Client: What surface does this minibinder cover on phosphoserine phosphatase from Streptococcus thermophilus?

The target sequence is: MSEVKGLLVMDVDSTLVQEEVIDLLGEEAGVGREVAEITERAMRGELDFRQALNERVATLKGLPDSIFEKVYARIHFNKGAKELVDELHSRGFKVGLVSGGFHETVDRLAKEAGIDYVKANHLEVIDGFLTGKVYGEIVTKDVKVAKLKDWAAENGLKLSQTIAMGDGANDLPMIKTAGIGIAFCAKPIVRVQAPYQITEPDLYKVIEILDEVGK

The 83-residue starting binder is: MITEEDRENAFLEIVKYLVKVSKGEDAEKLYKKMMKIAKKNGFSEEIVDMAFKAVYKNRGKIDKEDVYEIADYYYDKVMKALQ

Backbone model:
């Protein structure tokens, strides 16, 4: 049997790709201002994480699912995304994505980049229209840690053989859990918390870190 | 002379106080410390006050990563206001 040698798990928005997908969904729906106002309310402490997610998704009620194609067309990989995945695969690594975004857009990105595993939220669609609801397990910072551990275990890996990467505070628990934790183009608060940093928007820099640790 | 690194470090100190506020420590004393830092570094006192209020309102209900997420949001606003 071929042996898996390692695992990279990373966030999608502002890490694998340049954009925040919920913002693009809001723009295509003509509700970008409503989405931004809900975020402001959450950051003033008026809504918790789940309430904010539910309210933002509710603004999408009634939209045709063709919106996913429009949003996908506006998403751009960060530099080095496909090259990183190809190089890691050549080294016997698996690559996973954990995202507070949605499978309806993330799955296509994953397929295009050759990603092995995906965990994201689900947008409910009935008869071709968004219902304004999410369903299934909500991706929290704890879920991100759980998926890192689960995918490592599925491949017979110790956590010391894993890499976790993201730009946001909700990535920090998985970053600190992995053998190599990387803050990717993060703001100072997140940047200083991670053991490793990539400050240029070039995902291939993960390979430089991997090579230095292997020495 | 106040460099970008100096401003980052100053805001990181404010964040340490915000984490303590979230844990229920003496909010009045910590607020005064945060405002002293804001004044010294030219940060918008209104924006730092907003960050404090968001954390204080939710003290005992949010963990440090939640505080960091709030702080990241207000960091952007503080830095933009300095321009």
């Amino acid at each position: 049997m071929s042996e898996v040698k390692g695992l990279l798990v990373m966030d999608v928005d502002s890490t694998l790709v340049q954009e925040e997908v919920i913002d693009l969904l809001g723009e295509e729906a003509g509700v970008g201002r409503e989405v931004a106002e809900i975020t402001e309310r959450a950051m003033r402490g008026e809504l918790d994480f789940r309430q904010a997610l539910n309210e933002r998704v509710a603004t999408l009620k009634g939209l045709p699912d063709s919106i996913f194609e429009k949003v996908y067309a506006r998403i751009h990989f960060n530099k080095g995304a496909k090259e990183l995945v190809d190089e890691l695969h050549s080294r016997g690594f698996k690559v996973g994505l954990v995202s507070g975004g949605f499978h309806e857009t993330v799955d296509r990105l994953a397929k295009e980049a050759g990603i092995d595993y995906v965990k994201a939220n689900h947008l409910e669609v009935i008869d071709g229209f968004l219902t304004g609801k999410v369903y299934g397990e909500i991706v929290t910072k704890d879920v991100k840690v759980a998926k890192l551990k689960d995918w490592a275990a599925e491949n017979g890996l110790k956590l010391s053989q894993t890499i976790a990467m993201g730009d946001g505070a909700n990535d920090l628990p998985m970053i600190k859990t992995a053998g190599i934790g990387i803050a990717f183009c993060a703001k100072p608060i997140v940047r200083v918390q991670a053991p490793y940093q990539i400050t240029e928007p070039d995902l291939y820099k993960v390979i430089e870190i991997l090579d230095e640790v292997g020495k | 002379m106040i460099t970008e690194e100096d401003r980052e470090n100053a805001f990181l100190e404010i964040v340490k106080y915000l984490v303590k506020v979230s844990k229920g420590e003496d909010a009045e004393k910590l607020y005064k410390k945060m405002m002293k830092i804001a004044k010294k570094n030219g940060f918008s006192e209104e924006i730092v006050d907003m960050a404090f209020k968001a954390v204080y309102k939710n003290r005992g209900k949010i963990d440090k990563e939640d505080v960091y997420e709030i702080a990241d949001y207000y960091y952007d606003k503080v830095m933009k206001a300095l321009q």

Consultant: It covers a helix end and loop around target M43, R44 and G45, a patch around K141, L172 and P173, and a stretch from K187 to Q193. Binder helix 4 spans all three, while helix 3 meets the first and helix 1 the last. Every structure and binding outcome here is predicted from modelled complexes, not measured.

Client: What happens with the binder swaps L12R, E65L and Y73D?

Consultant: The design ranks far worse, and cannot be placed reliably on the target. L12 originally rests against target P188, I189 and V192, E65 against K141 and P173, and Y73 against M43. Putting charges at two nonpolar contacts is a plausible cause.

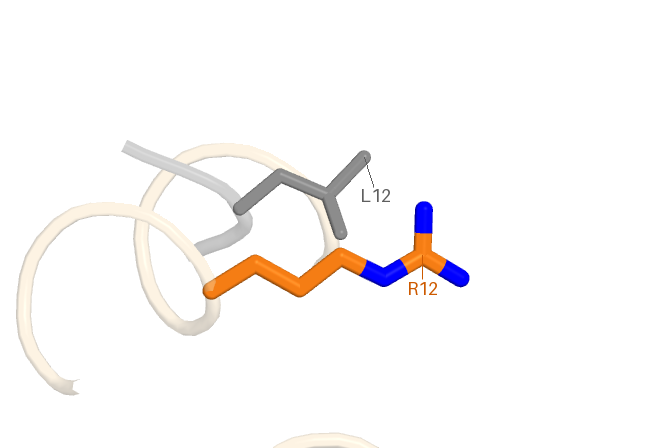
L12R, with the old binder laid onto the new pose, the old side chain gray and the new orange; target residues, blue elsewhere, are too distant to draw. The close-ups each come from a single predicted structure, whose polar contacts are dashed; only those that persist from model to model count as bonds in the text.

Client: And Y73V, Y74M and Y75M, along helix 4?

Consultant: They are strongly disfavored by the calculation. V73 still meets target M43 and M75 still meets P188, but M74 only grazes M43 and loses the tyrosine's hydrogen bond to its backbone. Nonpolar character alone seems unable to replace these rings.

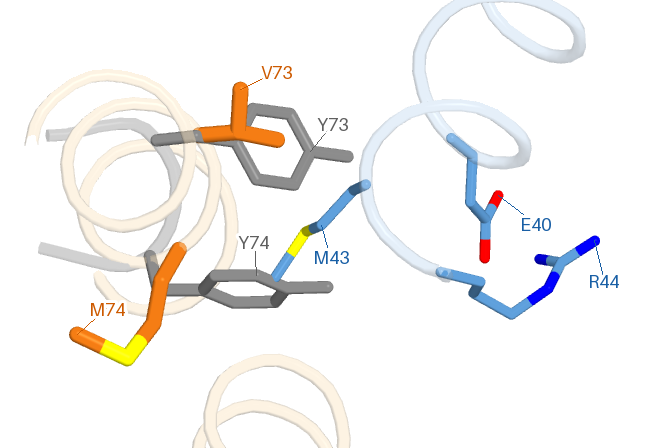
Y73V and Y74M beside target E40, M43 and R44.

Client: What about E8I, L12H and E65D?

Consultant: The modelled interaction gets much weaker. On helix 1, I8 cannot keep the salt bridge to target R191, and H12 retains I189 but loses P188 and V192. D65 gains a salt bridge to target K176, apparently too little compensation.

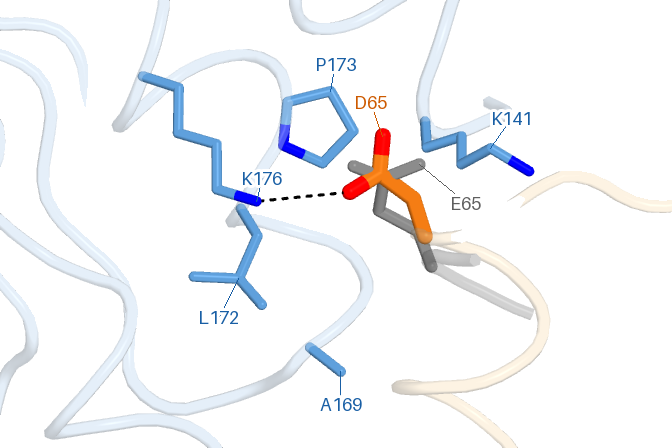
E65D with target K141, P173 and K176.

Client: How do F11H, E65Y and D72S fare?

Consultant: This ranks better and becomes the working design. Y65 keeps the contacts with target K141 and P173 and adds L172, plausibly because a broad ring covers more nonpolar surface. Position 11 shifts from target I189 to P188, while S72 stays against K187. Any of the three could contribute.

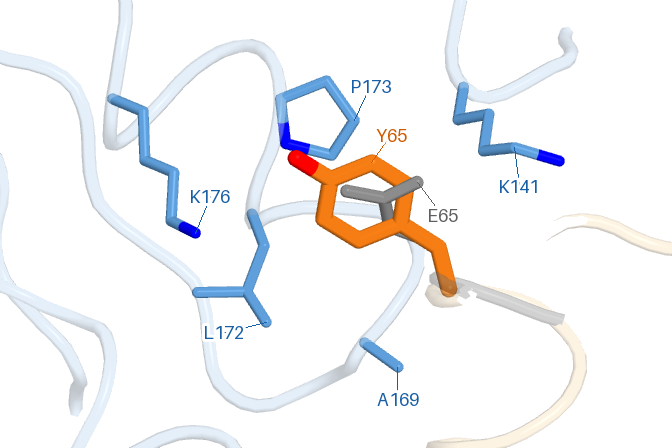
E65Y with target K141, L172 and P173.

Client: From there, what do E8D, E69W and Y73T do?

Consultant: They make the modelled interaction far weaker. D8 preserves the bridge to target R191, so suspicion falls on helix 4. Bulky W69 leaves target M43 for A42 and F49, and T73 offers M43 a smaller surface than the ring does.

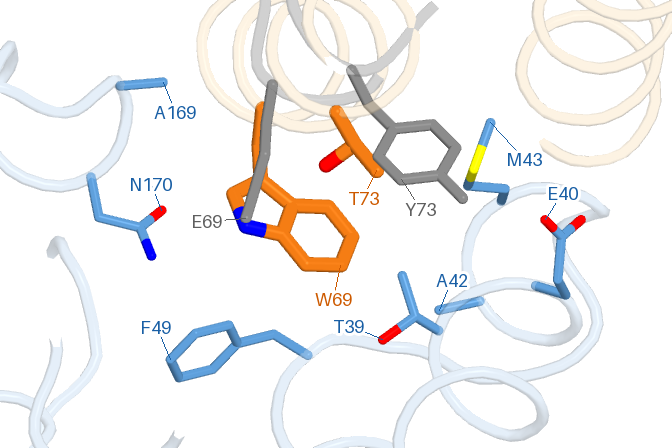
E69W and Y73T near target A42, M43 and F49.

Client: And A54D, Y73S and K77Y?

Consultant: That design ranks far worse. D54 on helix 3 adds target G45 to its R44 contact, and Y77 reaches M43, but little S73 hardly reaches it. Binder N58 also loses its hydrogen bond to target G45. A ring at 77 may be no substitute for one at 73.

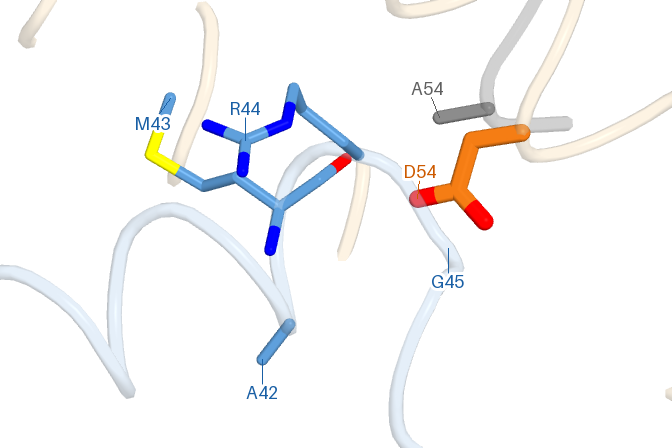
A54D beside target M43, R44 and G45.

Client: What comes of K64Q, I70W and Y74W?

Consultant: The ranking is about level, so none is kept. Q64 removes a positive charge near target K176, and W70 lies against M43 and G45. W74 keeps the backbone hydrogen bond to target M43 while spreading onto E40 and R44. The added contacts don't explain the flat result.

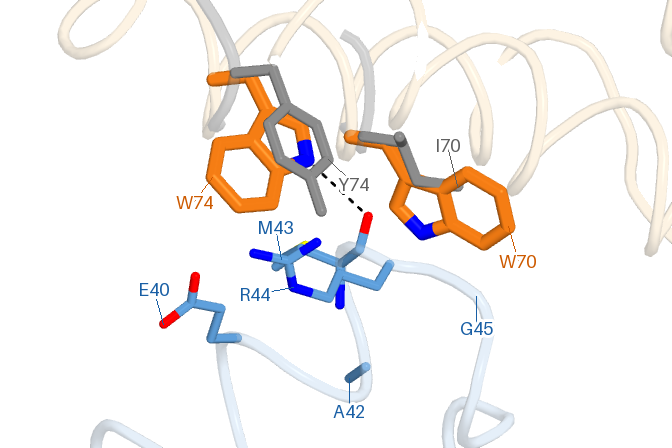
Y74W and I70W with target E40, M43, R44 and G45.

Client: What about A54S, Y65E and D66E?

Consultant: The calculation has no real preference, and the working design stays. S54 adds hydrogen bonds to the target backbone at M43 and G45. Meanwhile E65 trades target L172 for A169, and E66 loses the salt bridge to K141 despite keeping its charge. Gains and losses may cancel.

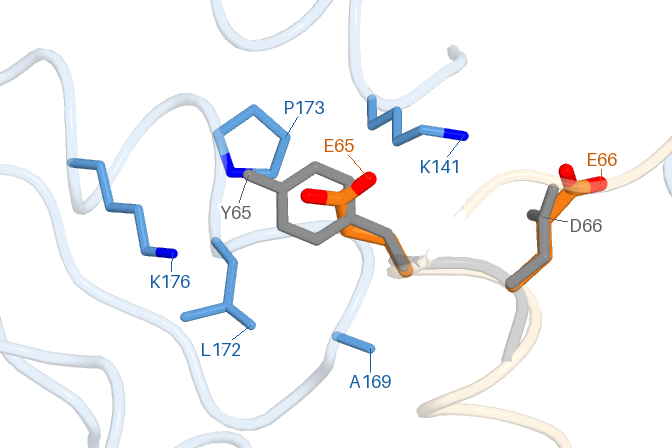
Y65E and D66E near target K141, A169 and L172.

Client: And H11F, K53N and Y65E?

Consultant: This ranks worse. F11 returns from target P188 to I189, E65 gives up L172, and position 53 has no lasting contact either way. Two earlier swaps are undone, suggesting that H11, Y65 or the pair is useful.

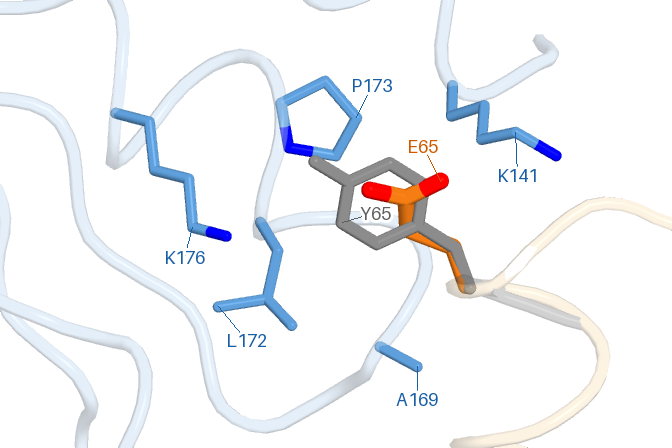
Y65E beside target A169, L172 and P173.

Client: How about V15I, M50L and K53Q?

Consultant: They are slightly favored and enter the working design. I15, on helix 1, offers target I189 a slightly larger nonpolar side chain, while 50 and 53 on helix 3 make no stable contact. Binder Y68 gains a hydrogen bond to target Q193, so the benefit could be indirect.

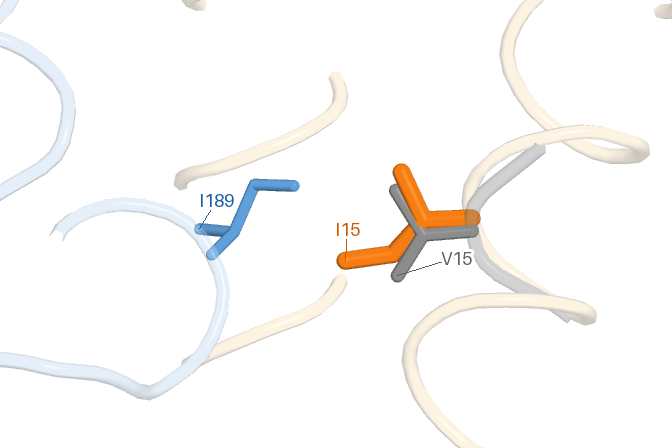
V15I against target I189.

Client: What follows from I15A, Y65E and Y74W?

Consultant: The modelled interaction is essentially unchanged, and they are not kept. Even alanine at 15 reaches target I189. W74 adds target E40 and R44 while E65 loses L172, possibly an even trade.

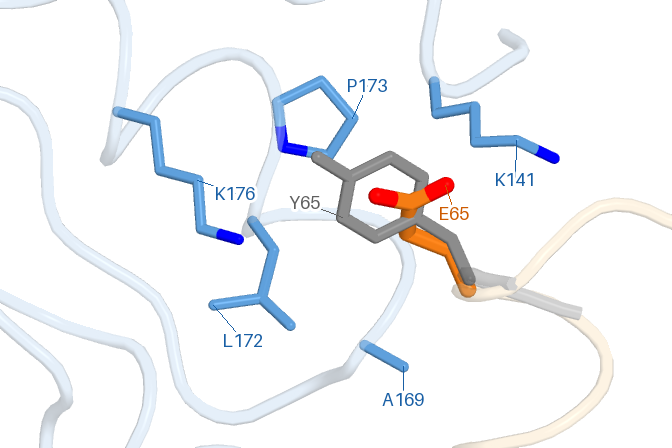
Y65E with target K141, L172 and P173.

Client: And E69F, S72I and D76Y, all on helix 4?

Consultant: The calculation disfavors them. F69 adds target F49 to its M43 contact, I72 moves from K187 to I189, and Y76 touches K187 without the aspartate's salt bridge. Binder E8 also loses its bridge to target R191. Extra nonpolar contact seems not to repay the lost charge pairs.

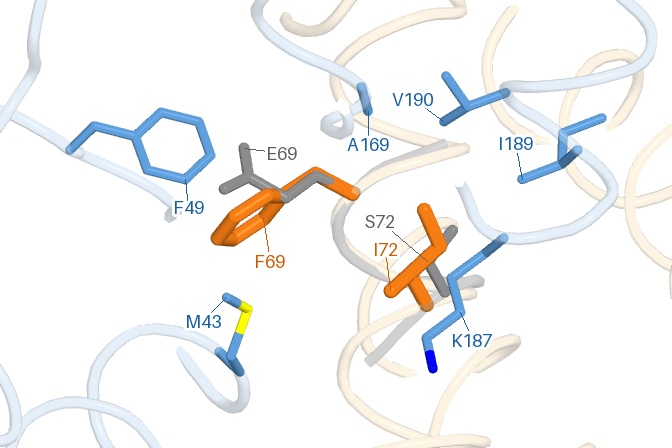
E69F and S72I with target M43, F49, K187 and I189.

Client: What do A54Y, Y65V and Y73L give?

Consultant: A far worse ranking. Y54 shifts from target R44 to G45, V65 loses L172, and L73 only brushes T39 and M43. Binder K57, N58 and Y74 all lose hydrogen bonds to the target backbone, suggesting a disturbed fit along M43 to G45.

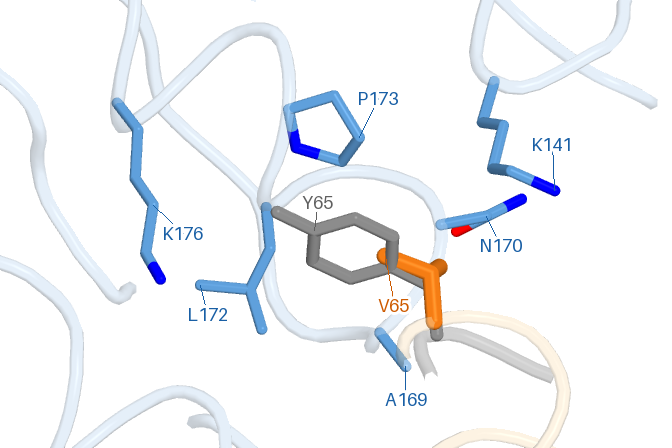
Y65V near target K141, A169, L172 and P173.

Client: And Q53K, Y65E and Y74Q?

Consultant: The modelled interaction gets slightly weaker. Position 53 stays out of contact, E65 loses target L172, and Q74 loses the backbone bond and most contact with M43. Binder Y73 and K77 pick up target E40, which may soften the loss.

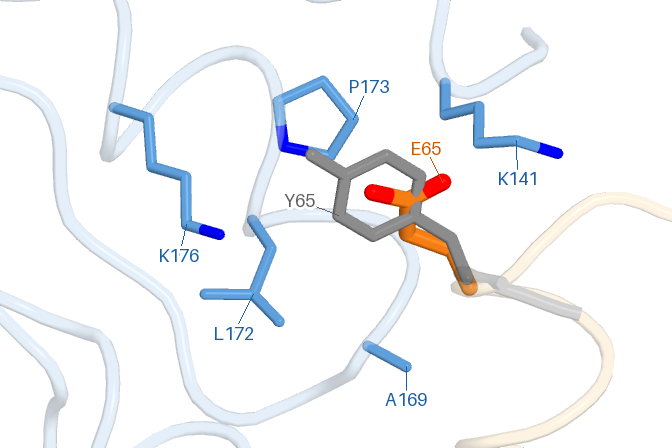
Y65E beside target K141, A169 and L172.

Client: What about L50W, D63W and Y73F?

Consultant: They are heavily disfavored, with no dependable placement of the binder. W63 removes the loop charge that pairs with target K141, W50 adds bulk, and F73 drops the hydroxyl from the ring that meets target M43. That hydroxyl may matter, but either tryptophan could be responsible.

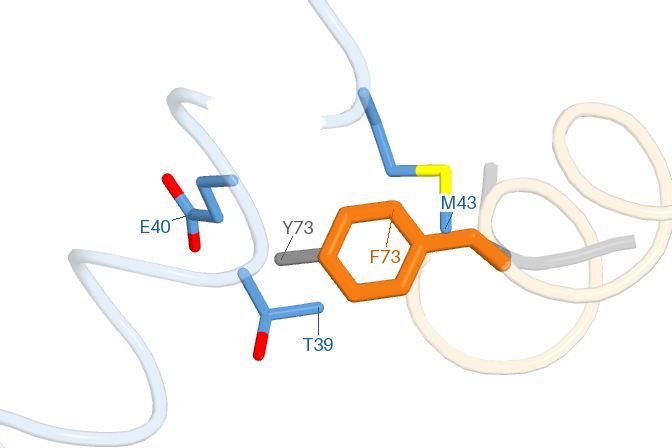
Y73F with target T39, E40 and M43.

Client: How do M1G, I47L and Y74W do?

Consultant: The result ranks slightly better and becomes the working design. Binder positions 1 and 47 have no persistent target contact. The larger ring of W74 covers target E40, M43 and R44 and still donates a hydrogen bond to the M43 backbone, while binder Y73 gains target E40. W74 is a plausible contributor, though earlier designs containing it come out level.

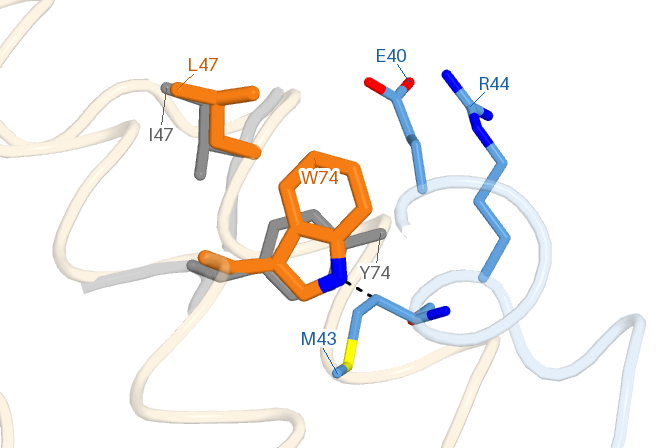
Y74W and I47L, with target E40, M43 and R44.

Client: And E4K, I15V and Y65E?

Consultant: The ranking hardly moves, so the working design stands. Position 4 has no steady partner, and V15 still meets target I189. E65 loses target L172 and binder Y68 loses its bond to target Q193, so neither contact appears essential here.

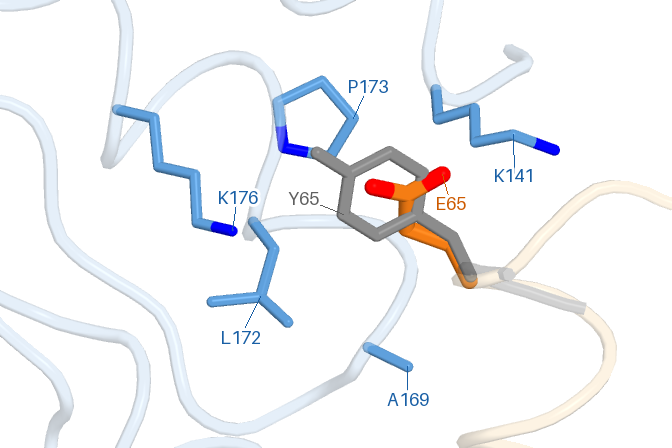
Y65E near target A169, L172 and P173.

Client: What happens with L50M, Y65E and W74Y?

Consultant: The modelled interaction gets weaker. Either side chain at 50 now touches target R44, but Y74 gives up E40 and R44, and E65 gives up L172. Binder K57 also loses its bond to the target R44 backbone. Since Y65E is tolerated in the previous design, this points toward W74 being useful, without isolating it.

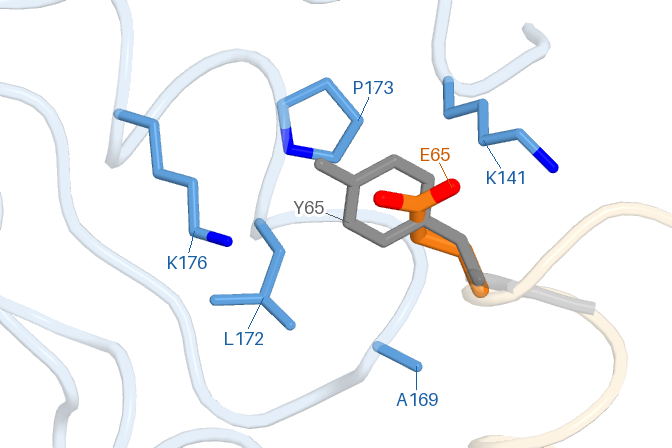
Y65E with target K141, L172 and K176.

Client: And I15V, Y65E and D66E?

Consultant: They are neither favored nor disfavored, and are not carried forward. V15 holds target I189, E65 exchanges L172 for A169, and E66 again loses the K141 bridge. That bridge may be dispensable because binder D63 also pairs with target K141.

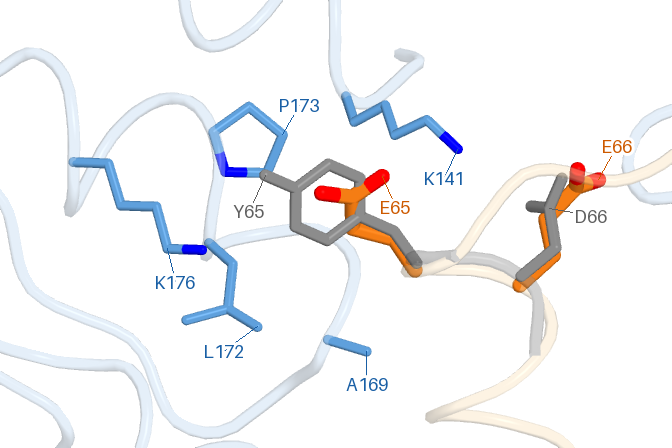
Y65E and D66E beside target K141, A169 and P173.

Client: Which design is best overall?

Consultant: The working design, carrying M1G, F11H, V15I, I47L, M50L, K53Q, E65Y, D72S and Y74W. It ranks far better than the start, and its interface is predicted with confidence.

Its sequence is: GITEEDRENAHLEIIKYLVKVSKGEDAEKLYKKMMKIAKKNGFSEELVDLAFQAVYKNRGKIDKYDVYEIASYWYDKVMKALQ

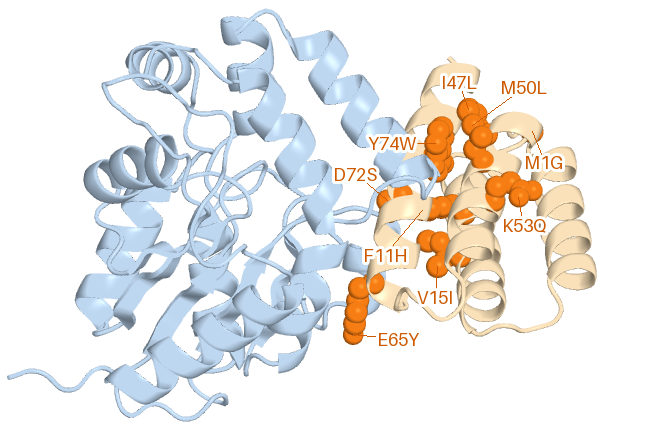
The final complex, with the target pale blue, the binder pale orange and side chains that differ from the start as orange spheres.

Client: So what does this target want from a binder?

Consultant: The predictions favor aromatic cover over target E40, M43 and R44, with tyrosine at binder 73 and, more mildly, tryptophan at 74. Every design replacing Y73 ranks far worse, even with phenylalanine, though always alongside other swaps. Nearby, they favor a small residue at binder 54, with K57 and N58 bonding to the target backbone.

Over target P188, I189 and V192, the favored arrangement has binder L12, H11 and a nonpolar residue at 15, whose size matters little. Binder Y68 links target I189 and L172. Tyrosine at 65 suits target L172 and P173, although glutamate is often tolerated. Acidic binder E8, D63 and D76 pair with target R191, K141 and K187 respectively.

The predictions argue against replacing Y73, making 12 polar, putting bulky rings at 54 or 69, or exchanging those acids for nonpolar or aromatic side chains, with each caution inferred from swaps made in combination.